# A nanobody interface with a Geobacillus heme-degrading monooxygenase

Target, a heme-degrading monooxygenase from Geobacillus: MTAMYLVANEIRVKKGFASQLVKRFEERKGIEKAPGFVRLDILVNEQPNNYDEVRVCTMWETKDAFIGWTKSEAFRKAHDQRGKAPLDYVLGNQMYAYEVALTFGG

Starting nanobody (VHH): QVQLQESGGGLVQAGGSLRLSCAASGSIGFIIAMGWYRQAPGKQREFVAISAPFFTSYAGSVKGRFTISRDNAKNTVYLQMNSLEPEDTAVYYCNVVTLFGIYWGQGTQVTVSA

Predicted starting complex, target first:
Amino acid sequence: MTAMYLVANEIRVKKGFASQLVKRFEERKGIEKAPGFVRLDILVNEQPNNYDEVRVCTMWETKDAFIGWTKSEAFRKAHDQRGKAPLDYVLGNQMYAYEVALTFGG
Amino acid sequence: QVQLQESGGGLVQAGGSLRLSCAASGSIGFIIAMGWYRQAPGKQREFVAISAPFFTSYAGSVKGRFTISRDNAKNTVYLQMNSLEPEDTAVYYCNVVTLFGIYWGQGTQVTVSA
């Protein structure tokens, strides 16, 4: 009855810095244990001349699962930047949310 | 870095109202969510309310009595607390989640007397 839910964070970074941002996600902990989490994809697009794009996509069994995660300790741990290098190469971001209308695969 | 300044707590009689404010400054252009948590004496910290780009949500115990709102121009989140009960007595903490980190305020005491 309920559709899966995808939340995407489109992040623009200084040209040449996509891999540096991707490395920050290698140490992520906790989101994979959130109820209703399906998967996390980190996508890179280096085609623009003046910046790189990194898109952080999370897939959830339902919209309510995503909402529950945003209220949880796991969400707070996933965004904890204590002891991390500053992200001064980030130029901006935009968030999008989608109901998954169709999905095909194995 | 994000710095948080909370205000608006205090002592109020049951049935009364308070409005909490939390102003964020610093690297604030990437805020994902702003919210409120509270901790009563001898209890674990608990969720109260969250404002995110696509939704707001409330703990069941405060739904209908508390309203979270946001002034994006000032990067400030508010918690309007109506029909306060003694069980609402707690330190209220502002929480801001950004792309770069999670930040907590120092807390503001709310005391509701019978």

The site has a strand side and a helix side. On the strands, binder F30 and I32 of CDR1, F54 of CDR2 and L99 of CDR3 cover a largely nonpolar surface that includes target I11, V90, M95 and A97. On the helix side, CDR2, CDR3 and part of the framework meet the target from F66 to H79. Numbering is sequential along each chain and follows no antibody scheme.

All structures and outcomes here are predicted by a model, and no binding has been measured. Each mutant is compared with the parent sequence, the best design at that point.

## CDR3 and its neighbouring loops

The first mutant combines G29F in CDR1 with T98K in CDR3, and the modelled interaction gets stronger. The contacts do not readily explain why: binder position 29 loses a marginal touch with target N93, while position 98 gains one with target H79. Elsewhere, binder F100 gains packing against target Q81, and Y37, I50 and W104 each lose a contact with the target's helix side. Both changes are kept, though neither can be credited alone.

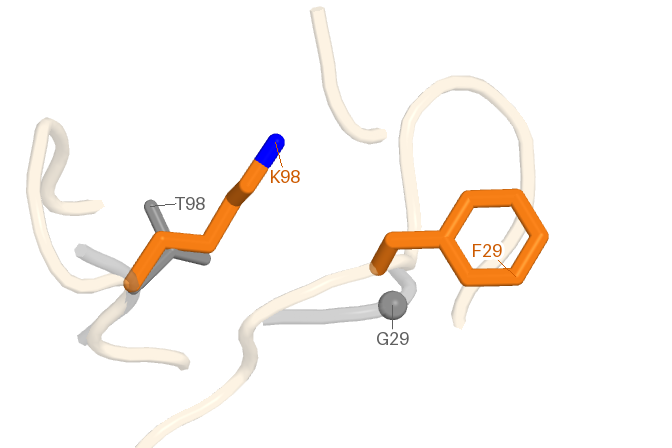
T98K and G29F, with old side chains in gray and new in orange; target residues, blue in close-ups, are too distant to appear here. These views use one predicted model apiece and draw its polar contacts as dashes; some don't hold up in repeat predictions, and the text doesn't count them.

With L99G, F100Y and I102L together, predicted binding is much weaker. In the parent sequence, L99 rests on target I11, F100 lies among target L21, F25, Q81 and L87, and I102 meets target R76. The model cannot place the mutant reliably. Glycine removes a nonpolar side chain and tyrosine brings a hydroxyl into greasy surroundings, but any of the three changes could contribute.

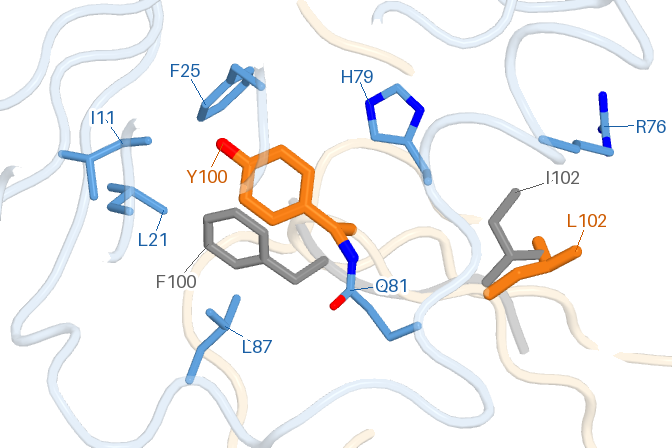
F100Y and I102L, with target L21, F25, R76, Q81 and L87.

I102Y alone is predicted to be beneficial. The isoleucine packs only against target R76; the tyrosine keeps that contact, reaches target D80 and hydrogen-bonds to target R82. A side chain with a polar end plausibly suits this charged patch, and Y102 enters the parent sequence.

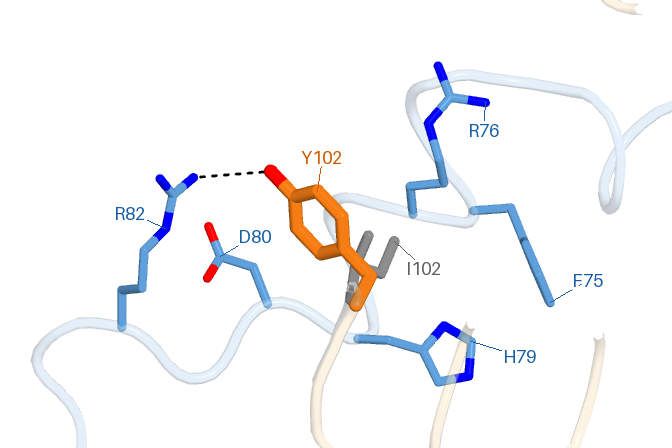
I102Y, with target R76, H79, D80 and R82.

When F30N, F55L and Y102S are combined, computed binding goes down. Binder N30 hydrogen-bonds to the backbone of target N93 but gives up the phenylalanine's packing on target V90 and L91. Binder L55 retains target F66 and loses I67 and T70, while binder S102 trades target D80 and R82 for H79. The new polar contacts may not repay the lost packing, and the mutant is set aside.

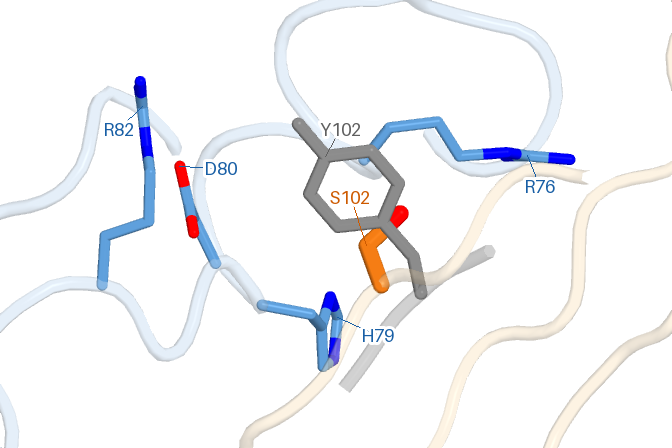
Y102S, with target R76, H79, D80 and R82.

G101L makes the nanobody far less likely to bind, by the model. The contacts do not account for this: the backbone hydrogen bond from position 101 to target H79 survives, the leucine adds packing on target Q81, and binder F100 gains a backbone hydrogen bond to that same residue. Glycine may allow a loop conformation that is costly for leucine. G101 stays.

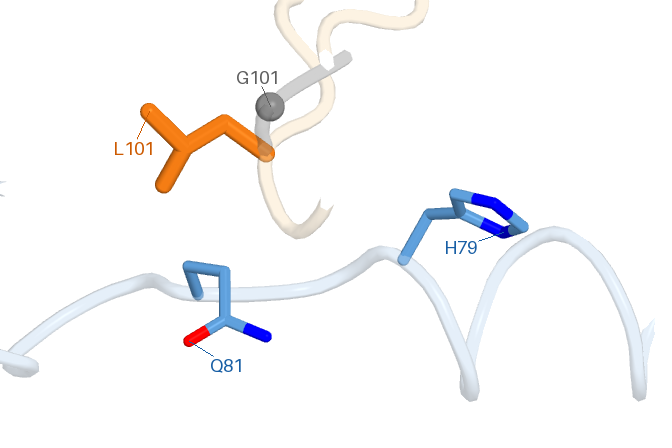
G101L, with target H79 and Q81.

The pair N95S and F100L is predicted to be deleterious. Binder N95 only grazes target R76, and serine makes no lasting contact. At binder position 100, leucine keeps target Q81 and L87 but exchanges L21 and V90 for R24 and F25; binder Y102 also loses target D80. Leucine may fill this pocket less well than a ring does, although its effect is not isolated. Neither change is kept.

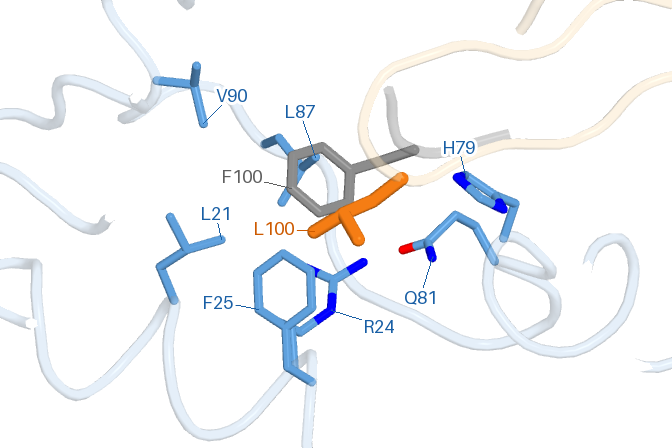
F100L, with target L21, R24, F25, Q81, L87 and V90.

## The CDR2 phenylalanines

With F55L on its own, computed binding goes down sharply. Binder F55 spans target F66, I67 and T70, whereas the mutant has no dependable bound position. In this parent sequence, the broad ring seems to supply coverage of the helix that leucine cannot. The contacts do not explain why the penalty is milder alongside F30N and Y102S.

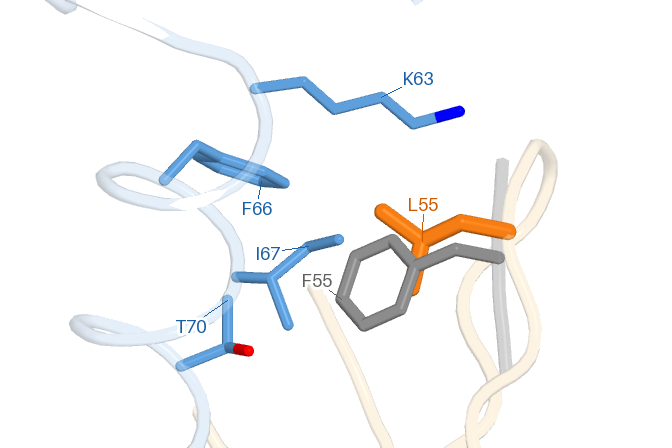
F55L, with target K63, F66, I67 and T70.

Next door, F54R leaves the modelled interaction much weaker. Binder F54 lies across target M95, Y96 and A97, and with arginine the model settles on no convincing complex. A charged group is probably hard to accommodate against this nonpolar strand.

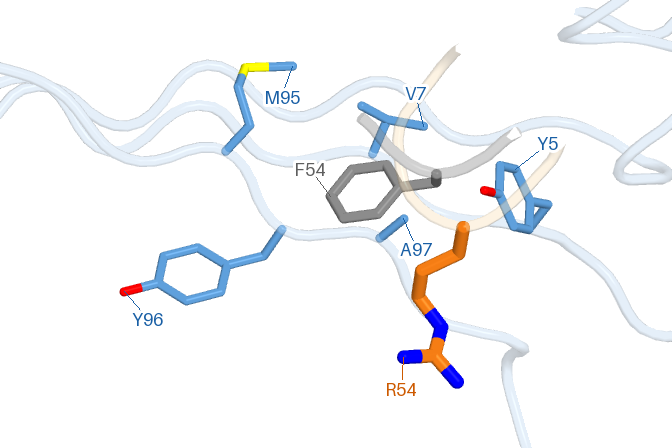
F54R, with target Y5, V7, M95, Y96 and A97.

F54A is predicted to be strongly deleterious as well. Alanine loses the ring's packing and merely brushes target Y5 and A97. Together, the two substitutions suggest that position 54 needs bulk as well as nonpolar character, and F54 remains.

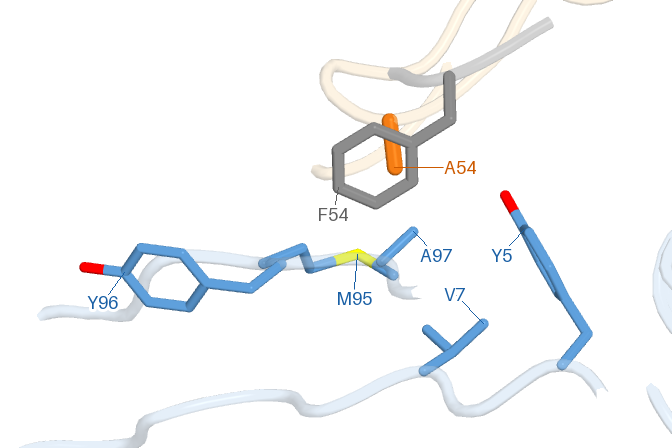
F54A, with target Y5, V7, M95, Y96 and A97.

## CDR3 positions 99 and 102

For L99D, predicted binding is far weaker. Binder L99 sits against target I11 and N93, and the aspartate mutant cannot be placed with confidence. Stripping water from a carboxylate to put it beside an isoleucine is expensive. A need for nonpolar packing here would also fit the earlier mutant containing L99G. The leucine is retained.

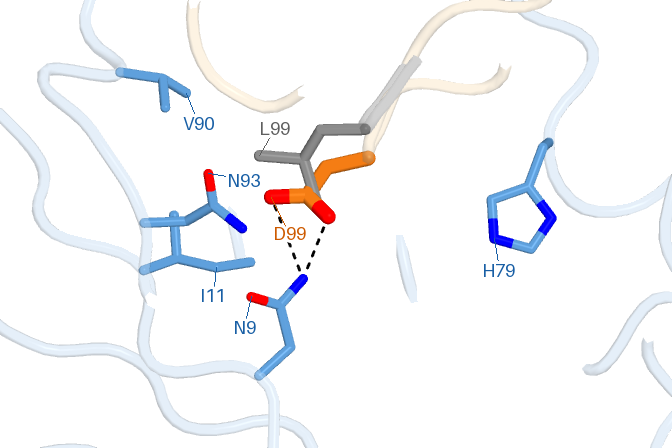
L99D, with target N9, I11, V90 and N93.

Y102D leaves computed binding about level. Aspartate still packs against target R76 but lacks the tyrosine's contacts with target D80 and R82. Those contacts appear dispensable, or perhaps the nearby arginines favor a negative charge enough to offset their loss, although no salt bridge appears. The parent sequence keeps Y102.

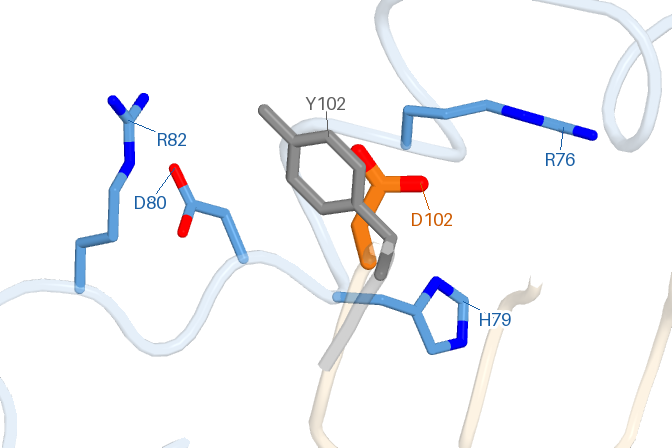
Y102D, with target R76, H79, D80 and R82.

## CDR2 and CDR1 between helix and strands

With A52L, computed binding goes up. The alanine makes no consistent contact, whereas leucine reaches target F66 and T70. Binder F54 also gains target F66 while losing Y96. The larger side chain probably fills empty space against the helix, and this single change is carried forward.

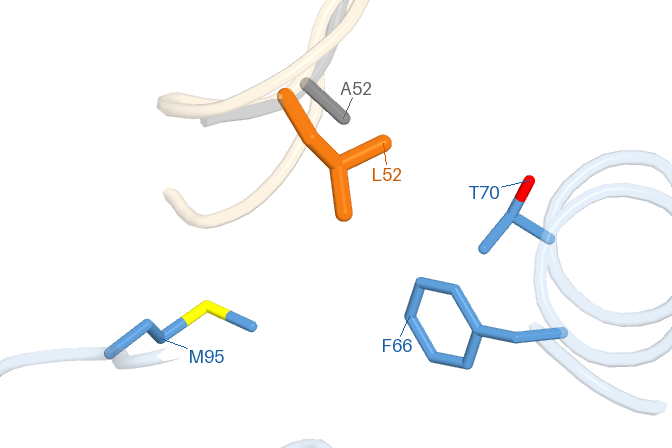
A52L, with target F66, T70 and M95.

A mutant carrying A33S, F55L and Y102N is more likely to bind, by the model, and becomes the parent sequence. Binder S33 only skims target F75 and R76, where alanine packed on F75. Binder L55 holds target F66 and I67 but not T70, and binder N102 preserves the packing on target R76 and D80. Around them, binder P53 gains target M95, binder F54 gains target V7, and binder N95 hydrogen-bonds to target R76, while binder I32 and L99 lose target H79 and N93, respectively.

No one change can take the credit. F55L, so costly before, may be tolerated now because binder L52 covers target F66 and T70.

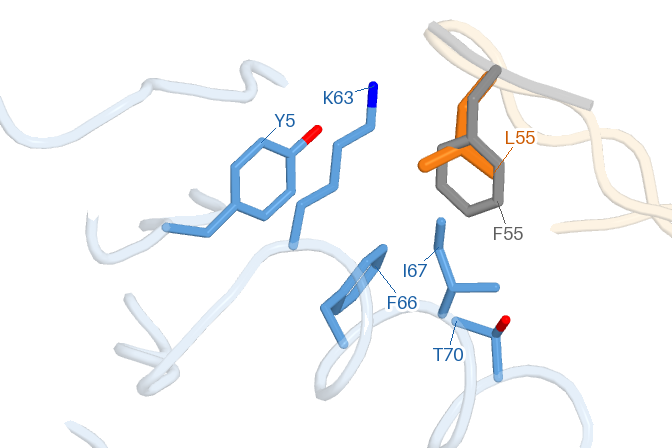
F55L, with target Y5, K63, F66, I67 and T70.

F30L is predicted to be neutral. The phenylalanine covers target V90, L91 and G92; leucine keeps V90 and meets target I11 and N93 instead of the other two. One set of largely nonpolar contacts seems to replace another, and F30 stays in the parent sequence.

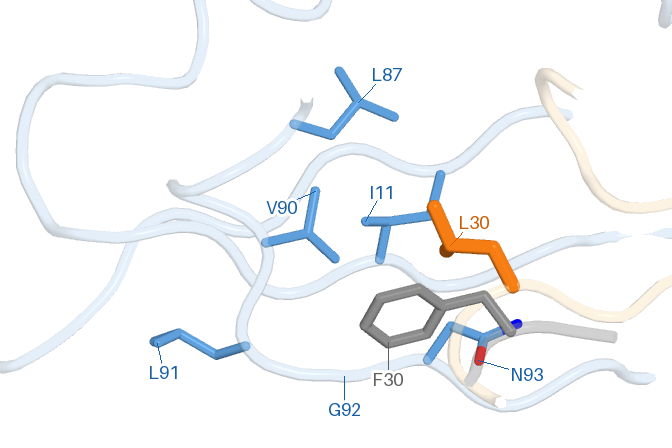
F30L, with target I11, V90, L91, G92 and N93.

Under S33D, I50V and L55I together, the modelled interaction gets much weaker. Binder D33 forms a salt bridge with target R76, and binder I55 adds target K63. However, binder V50 no longer reaches target T70, binder P53 loses target M95, and binder F54 loses target V7 and F66. The salt bridge apparently does not make up for looser CDR2 packing, though the individual effects cannot be separated. None of the changes is kept.

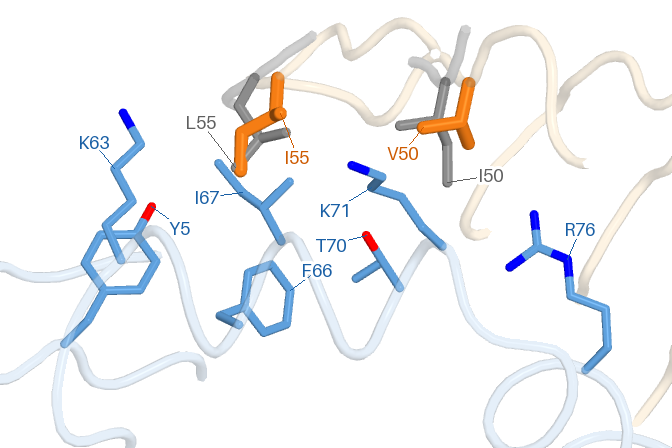
L55I and I50V, with target K63, F66, I67, T70 and R76.

With I32L and S33V, predicted binding is essentially unchanged. Leucine rests on target M95 just as isoleucine does, and valine turns the serine's glancing contact with target F75 into real packing. The pair brings no net gain, so the parent sequence stands.

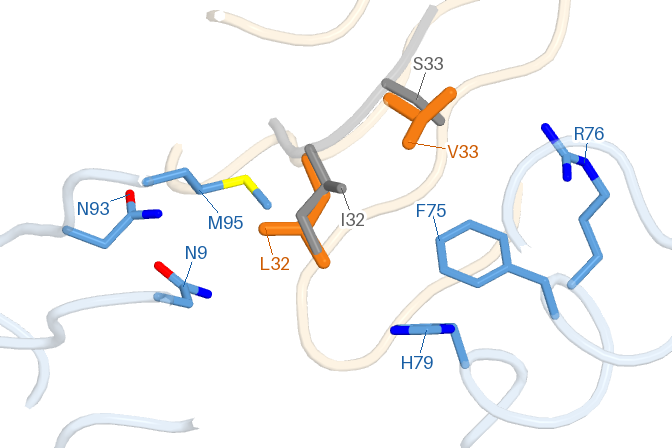
I32L and S33V, with target F75, R76 and M95.

## The interface as a whole

The best design is the mutant that introduces A33S, F55L and Y102N. Relative to the start it carries G29F, A33S, A52L, F55L, T98K and I102N. Its predicted binding is much stronger, and its interface is modelled with confidence.

Final nanobody: QVQLQESGGGLVQAGGSLRLSCAASGSIFFIISMGWYRQAPGKQREFVAISLPFLTSYAGSVKGRFTISRDNAKNTVYLQMNSLEPEDTAVYYCNVVKLFGNYWGQGTQVTVSA

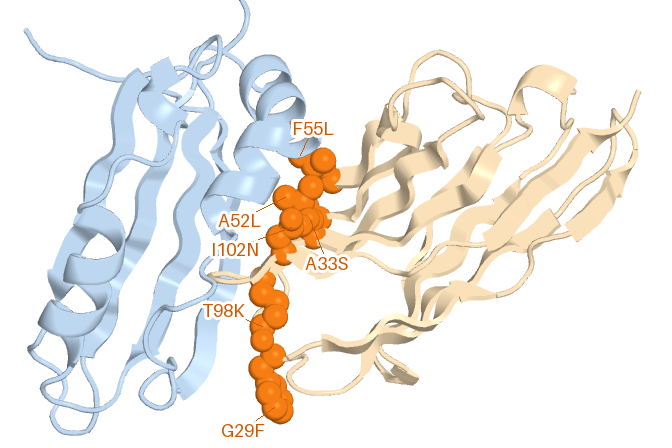
The final complex, with the target in pale blue, the binder in pale orange and side chains that differ from the start as orange spheres.

The predictions favor a bulky, nonpolar CDR2 that bridges the target's strands and helix: binder F54 on target V7, F66, M95 and A97, with binder I50, L52 and L55 together covering target F66, I67 and T70. Leucine at 55 fares well only in designs that also carry L52. In CDR3, they favor L99 against target I11, F100 in the pocket lined by target L21, F25 and L87, and glycine at 101, whose backbone pairs with target H79.

Polar contacts gather on the helix side, where binder Y37, S57 and N95 supply hydrogen bonds to target K71 and R76. Nearby, binder position 102 accepts tyrosine, aspartate or asparagine. CDR1 tolerates conservative nonpolar swaps at 30 and 32.

By the model, the changes to avoid are arginine or alanine at binder position 54, aspartate at 99, leucine at 101, and trimming CDR2 side chains without replacing the packing they provide.